The target was the glycine cleavage system H protein of Mycoplasmopsis, or possibly one domain of it.

Target sequence: MKKLIGKFTLEYLDDKYEYVLRLTPDAQDELISIKELKILVKENSVYSTDELFMIIHTAKEEKEFKMPIKASIIKINNSILAKPSLISSVYDDENWIATLKDINKEEYDKLDEFAMWDRYQSLIS

The starting binder was a 66-residue minibinder: RRLIKMEVIVSEEELEEKIEEYFEKIFEKVEKYKEKVFFYMAIKKIFNEETGKDDYLLIFQARKAR

Here is the predicted structure of the unmutated complex.
Amino acid sequence: MKKLIGKFTLEYLDDKYEYVLRLTPDAQDELISIKELKILVKENSVYSTDELFMIIHTAKEEKEFKMPIKASIIKINNSILAKPSLISSVYDDENWIATLKDINKEEYDKLDEFAMWDRYQSLIS
Amino acid sequence: RRLIKMEVIVSEEELEEKIEEYFEKIFEKVEKYKEKVFFYMAIKKIFNEETGKDDYLLIFQARKAR
Repeated sequence: MKKLIGKFTLEYLDDKYEYVLRLTPDAQDELISIKELKILVKENSVYSTDELFMIIHTAKEEKEFKMPIKASIIKINNSILAKPSLISSVYDDENWIATLKDINKEEYDKLDEFAMWDRYQSLIS
Repeated sequence: RRLIKMEVIVSEEELEEKIEEYFEKIFEKVEKYKEKVFFYMAIKKIFNEETGKDDYLLIFQARKAR
């Protein structure tokens, strides 16, 4: 089960004690013809809510993305840096932006729930 | 690309039944598409002042893989 926050989903990985940051499906839809993607944050650094962390240049506009929650950056997805269109993939192993830690668990637990499955998967798993 | 979006507000008591009902509805509406379809569900808690209990806004989407 994932959580919703602003234009992002967060997925807590219990076995790793870390969170995965992705765009929501709706946010992905807004990204038409991505030309350039820049990550403005660094691994092993802490950032607060509303700090600018990513800029995406599309055919029509420049979109700015701000940190949705205070967090430390563990790892940035180098595949998206090399191929920005991957950020809009439906596949979780392609579309992740960053892994995070040091998120307030109480704030995370209060977030709204989000789930995704393909046509052949059970909703209850 | 998003194919369809459906929303409904339900009580906690109705939550599981409505999830199953709306999953079947959205599946039926996209049955004609032969390509792989992904389903998304969001559950947003909303306080109902009339009952003093939480209600839930369910949002269902169906999307093509690409």

The site centred on target residues D112 to R119, flanked by P25, D26 and D29 in a helix and by V90 and Y91 in a loop. The binder's second strand lay along this stretch, with F39, M41 and I43 making backbone hydrogen bonds to target W117, A115 and E113. All structures and binding outcomes here were computed, and none was measured. Each variant was built on the best design so far, called the reference, and compared with it.

## Variant 1: F39E/K44P

F39E/K44P was predicted to bind far more weakly than the starting design. Binder F39 had packed on target W117 and R119, and binder K44 on target D112, but the variant could not be placed reliably on the target. Glutamate removes an aromatic surface and proline disrupts strand hydrogen bonding, so either replacement could have been responsible.

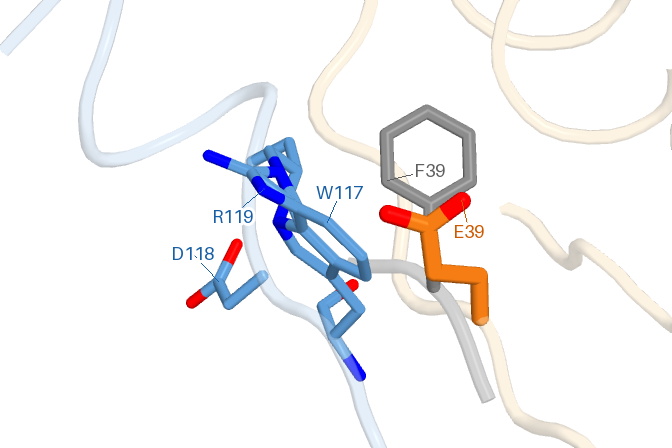
F39E is shown beside target W117, D118 and R119, with the old side chain in gray, the new one in orange and target residues in blue. The close-ups each come from a single predicted structure, whose polar contacts are dashed; only those that persist from model to model count as bonds in the text.

## Variant 2: F38P/F39P

F38P/F39P was predicted to diminish binding severely. Binder F38, in the loop before the second strand, had rested on target V90, Y91 and D118, and no dependable complex emerged for the variant. Proline has no amide hydrogen, so at position 39 it may have spoiled the backbone pairing with target W117.

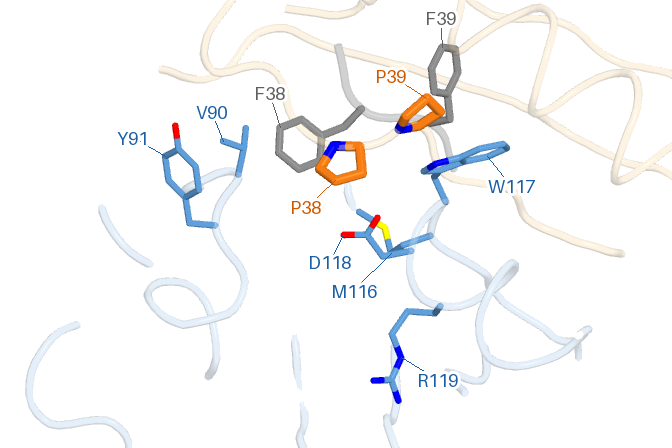
F38P and F39P are shown with target V90, Y91 and M116 to R119.

## Variant 3: F39M/Y40F/A65V

F39M/Y40F/A65V was predicted to be harmful. Binder M39 kept the backbone bond to target W117 but no longer packed against it, while F40 covered target P25, F114 and M116 just as the tyrosine had. Binder V65, in the terminal loop, reached target V90 and Y91, and R63 gained a hydrogen bond to target Q28. Lost packing on W117 may have outweighed these gains.

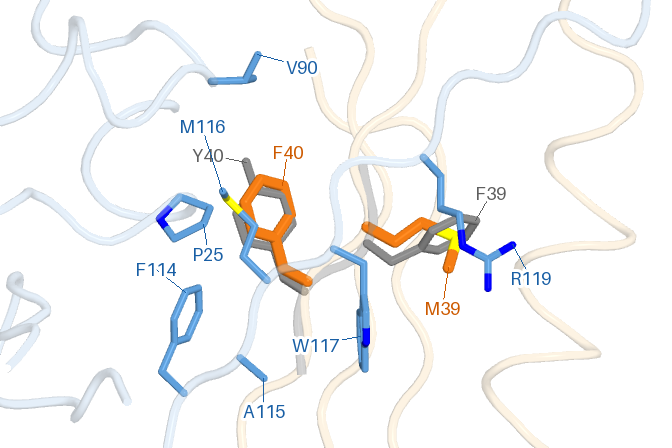
F39M and Y40F are shown with target P25, F114, M116, W117 and R119.

## Variant 4: Y33D/F38R

With Y33D/F38R, predicted binding was weaker. Binder loop position 33 went from no stable contact to grazing target Q121. Binder R38 formed a salt bridge with target D118, hydrogen-bonded to the V90 backbone and packed on M116, but gave up the phenylalanine's packing on V90 and Y91. Exposed polar contacts compete with water and may have been a poor exchange.

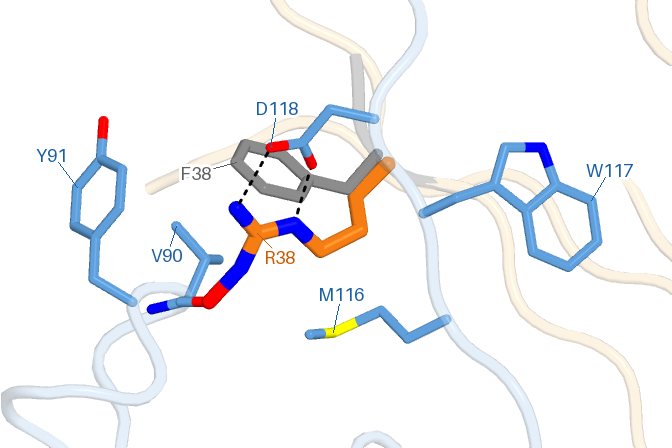
F38R is shown with target V90, Y91, M116 and D118.

## Variant 5: F27Y/E35D/R66L

F27Y/E35D/R66L was predicted to be harmless, though no improvement. In the binder's helix, Y27 kept the packing on target R119 and added hydrogen bonds to W117 and the R119 backbone. Binder loop position 35 still only brushed R119, and L66 lost a faint contact with target S88. The new bonds brought no evident net gain, and the reference stayed.

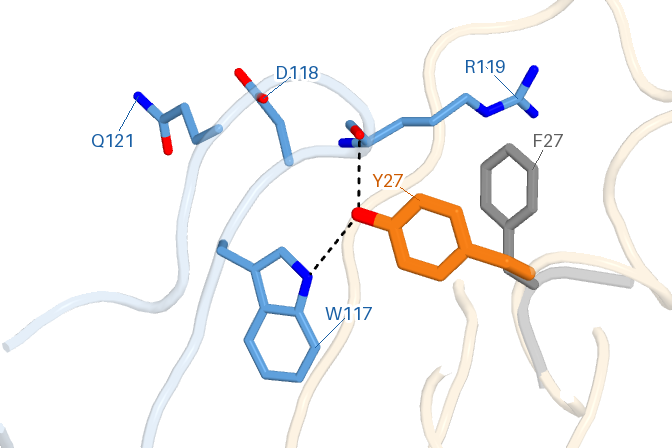
F27Y is shown with target W117, D118, R119 and Q121.

## Variant 6: E35D/M41D/Q61R

A large loss of binding was predicted for E35D/M41D/Q61R, and its placement on the target was uncertain. Binder M41 had paired with target A115 and packed on W117, while Q61, in the third strand, had hydrogen-bonded to target D26. E35D had been tolerated in variant 5, which pointed to the other replacements. Aspartate, charged and poorly suited to strands, was a plausible liability at 41.

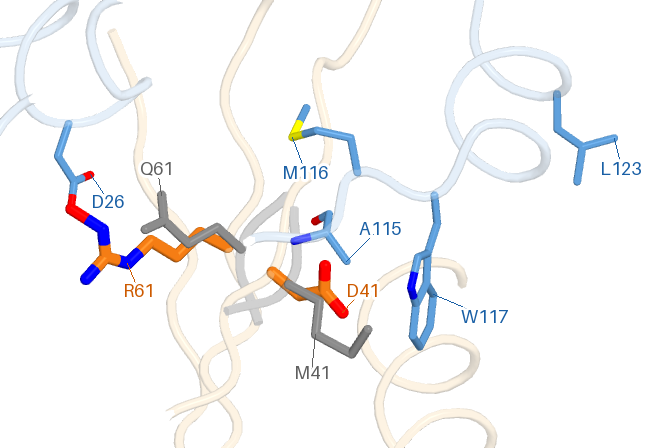
M41D and Q61R are shown with target D26, A115, M116 and W117.

## Variant 7: F38W/K44R

F38W/K44R was predicted to bind much more weakly. Both replacements enlarged a binder side chain while keeping its character, at 38 against target V90, Y91 and D118, and at 44 against target D112. Crowding was possible, but without a trustworthy model of the complex the cause remained open.

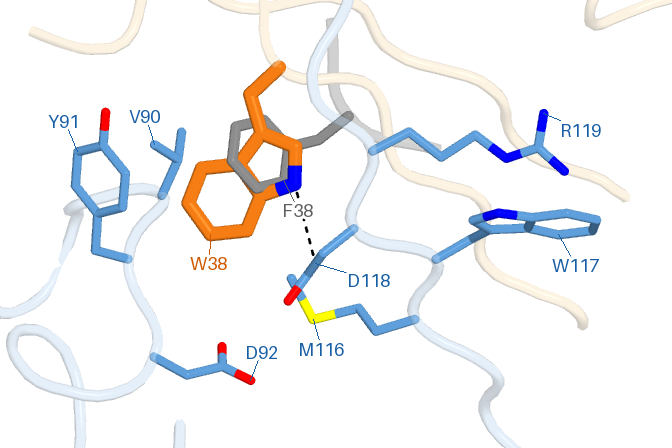
F38W is shown with target V90, Y91 and M116 to R119.

## Variant 8: K32D/F38P/F39L

K32D/F38P/F39L was predicted to diminish binding. Binder loop position 32 had no lasting target contact before or after. P38 packed only on target V90, and L39 held on to target W117 but released R119. Binder A42, Q61 and R63 gained contacts with target F114, P25 and Q28, respectively. However, binder R2 and R63 lost their salt bridges to target D26 and D29, and the K45 backbone lost its hydrogen bond to D112, so the cost may have been widely spread.

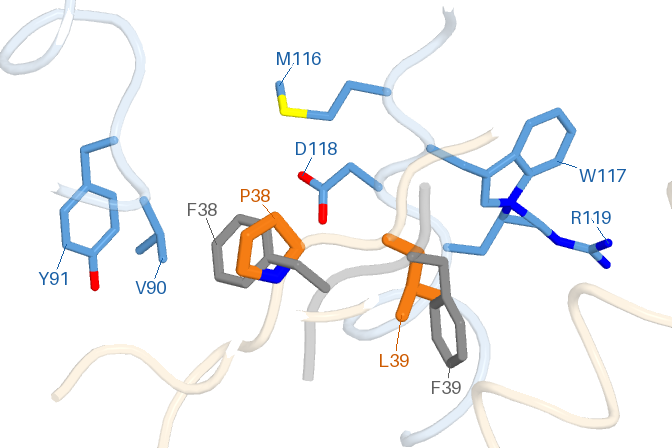
F38P and F39L are shown with target V90, Y91, W117 and R119.

## Variant 9: I43Q/Q61M

I43Q/Q61M was predicted to bind more tightly and became the reference. Binder Q43 kept the backbone bond to target E113. M61 exchanged a hydrogen bond to target D26 for packing on P25 and D26, and binder L3 settled against P25, D26 and D29. The salt bridges from binder R2 to D26 and from R63 to D29 disappeared. Nonpolar cover for the proline ring may have been worth more, although neither replacement was tested alone.

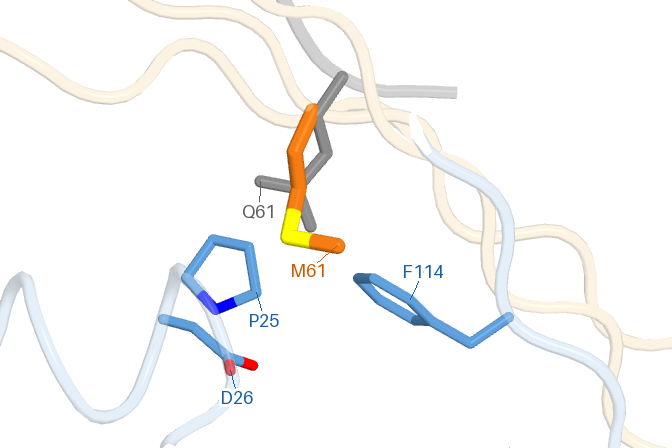
Q61M is shown with target P25, D26 and F114.

## Variant 10: F27I/K44Q/K45R

The prediction for F27I/K44Q/K45R was weaker binding. Binder I27 no longer reached target R119, Q44 kept target D112 but lost the lysine's packing on L4, and R45 lost the backbone bond to D112. Binder R63 also left target P25 and hydrogen-bonded to the S88 backbone. The interface appeared to have loosened at both ends of the paired strand.

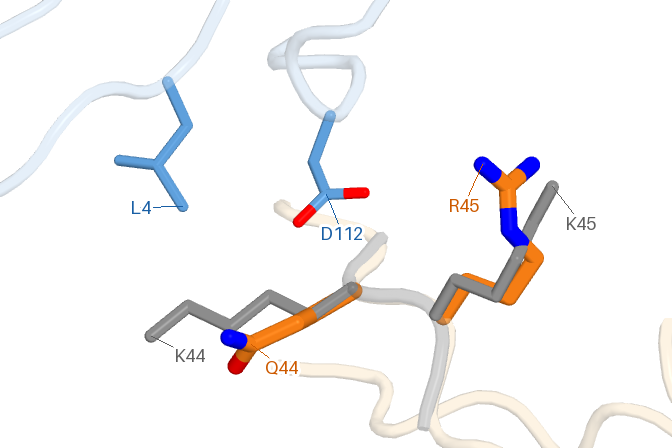
K44Q and K45R are shown with target L4 and D112.

## Variant 11: Q43P/M61E/A65S

Q43P/M61E/A65S was predicted to be very harmful, and no convincing complex was obtained. Proline at binder position 43 threatened the backbone bond to target E113, and glutamate at 61 would have put a negative charge beside target D26, where methionine had packed. Both seemed likelier causes than the change at A65, which had only skimmed target V90 and Y91.

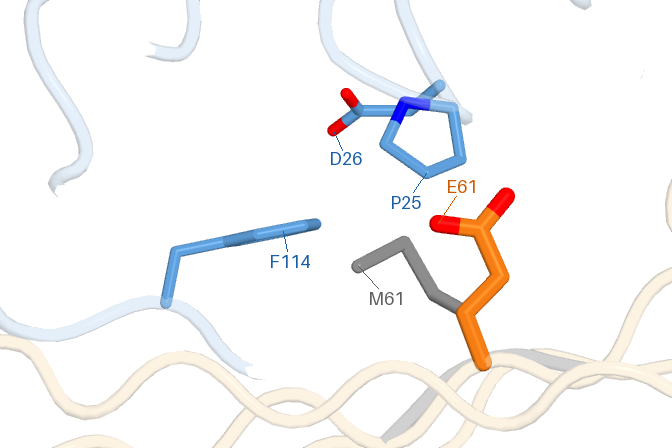
M61E is shown with target P25, D26 and F114, the variant being laid onto the earlier design's pose.

## Variant 12: F23W/K64F

F23W/K64F was predicted to boost binding, and both replacements were carried forward. In the binder's helix, W23 packed on target W117 as the phenylalanine had, while loop position 64 remained marginal to target V90. The binder as a whole shifted: F27 moved from target R119 onto W117 and Y120, R63 packed on Q28, and K36 lost its packing and salt bridge with D118. The larger indole may have encouraged this aromatic cluster, but its share could not be separated from that of K64F.

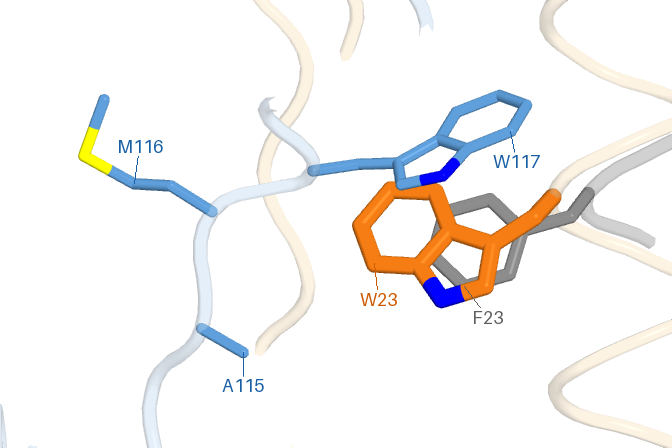
F23W is shown with target A115, M116 and W117.

## Variant 13: F39L/K44R

For F39L/K44R, predicted binding fell sharply. Binder L39 retained its backbone bond to target W117 and its packing on Y120, but stopped packing on W117. R44 stayed on target L4 and D112 and added a salt bridge to D112, while the backbone bond from binder K45 to D112 vanished. The new charge pair apparently did not make up for the losses.

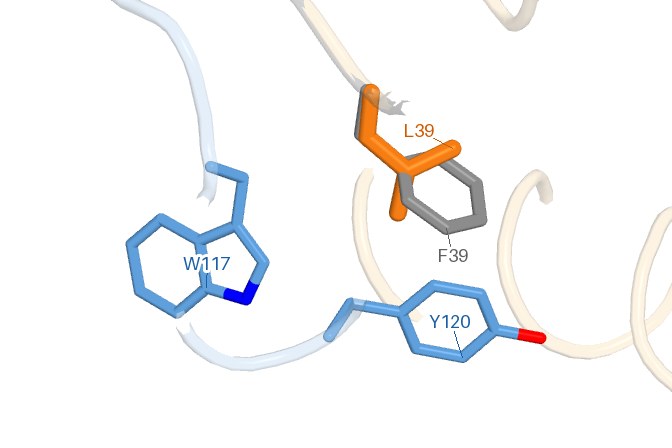
F39L is shown with target W117 and Y120.

## Variant 14: K36Y/K44R

K36Y/K44R was predicted to bind far more weakly. Binder loop residue K36 had only grazed target Y91 and I124, whereas Y36 packed on R119, Y120 and Q121 and made a backbone hydrogen bond to S122. R44 stayed on target L4 and D112, but binder F27 left W117 and K45 again lost its bond to D112. Variants 7, 13 and 14 shared K44R and a large predicted loss, which cast suspicion on the arginine without isolating it.

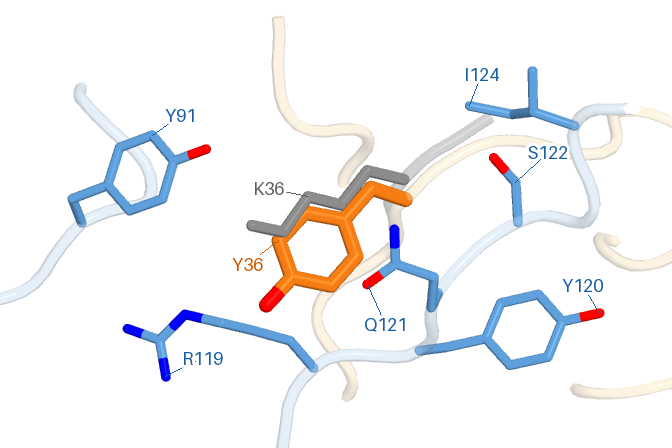
K36Y is shown with target Y91, R119 to S122 and I124.

## Variant 15: K36Y/F38P/F39L

K36Y/F38P/F39L was predicted to be helpful and became the reference. Binder P38 kept only target V90 of the phenylalanine's partners V90, Y91 and Q121, while Y36 now packed on V90, Y91 and Y120. L39 preserved the backbone bond to target W117 and the packing on W117 and Y120. Binder W23 gained target A115, and A65 gained V90.

Each of these replacements had appeared in a variant predicted to be harmful. Here the small proline may have made room for the tyrosine to take over the patch that F38 had covered, so their value seemed to depend on context.

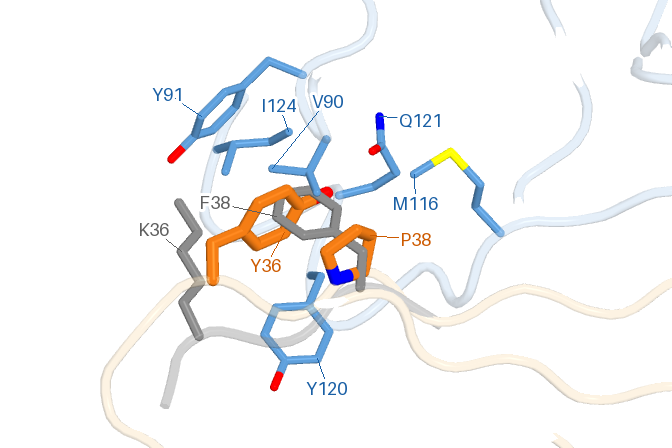
K36Y and F38P are shown with target V90, Y91, Y120 and Q121.

## Variant 16: I26L/F27Y

I26L/F27Y left predicted binding essentially unchanged and was not kept. Binder helix position 26 made no persistent target contact with either side chain. Y27 stayed on target Y120 but left W117, and binder Y36 lost Y120. These lost contacts did not explain the even outcome, although tyrosine at 27 had also been tolerated in variant 5.

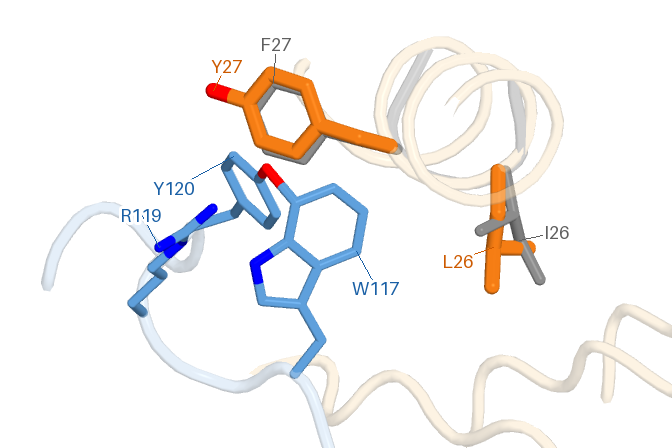
I26L and F27Y are shown with target W117, R119 and Y120.

## Variant 17: K45L/A65I

K45L/A65I was predicted to bind more weakly. Binder I65 packed on target V90 as alanine had, so its extra bulk found no new partner. L45 lost the backbone bond to target D112 and scarcely met that residue. Removing a positive charge near the aspartate may have mattered, but charge alone was an unlikely explanation, since arginine had lost the same bond in variant 10.

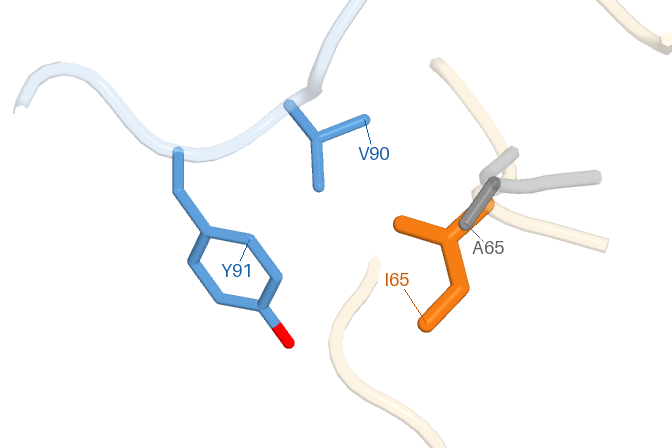
A65I is shown with target V90 and Y91.

## What the predictions favored

The best design was variant 15, which carried F23W/K36Y/F38P/F39L/I43Q/Q61M/K64F. It was predicted to bind far more tightly than the starting design, and its interface was modelled with confidence.

Final sequence: RRLIKMEVIVSEEELEEKIEEYWEKIFEKVEKYKEYVPLYMAQKKIFNEETGKDDYLLIFMARFAR

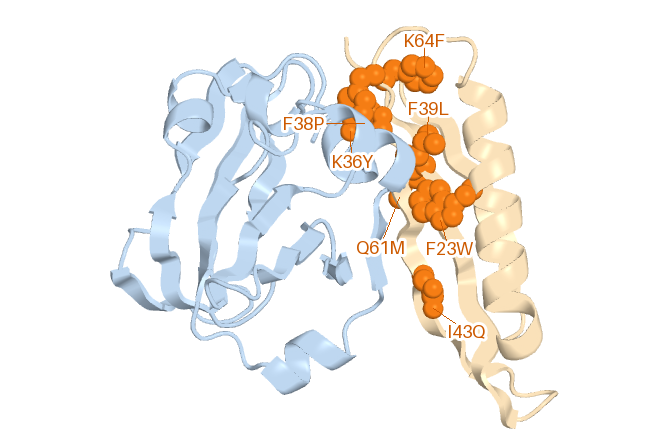
The final complex is shown with the target in pale blue, the binder in pale orange and the side chains that differ from the start as orange spheres.

The predictions favored a binder strand paired through positions 39, 41 and 43 with target W117, A115 and E113. At its end they favored lysines at 44 and 45, the first packing on target L4 and D112 and the second bonding to D112 through its backbone. Every modelled complex that lost this bond was predicted to bind more weakly.

Around the strand, they favored mostly nonpolar side chains. Binder W23, F27 and L39 gathered on target W117, with the latter pair also on Y120. Binder Y40 covered target P25, F114 and M116, and M61 added cover for P25. Target V90 and Y91 suited an aromatic ring, supplied first by binder F38 and later by Y36 with P38 beside it. Polar support came from binder K5 at target D26 and from R63 at Q28 and S88.

The choices to avoid, all inferred from combined replacements, were proline within the paired strand, acidic residues at 39, 41 or 61, arginine at 44, and polar contacts gained at the expense of nonpolar packing.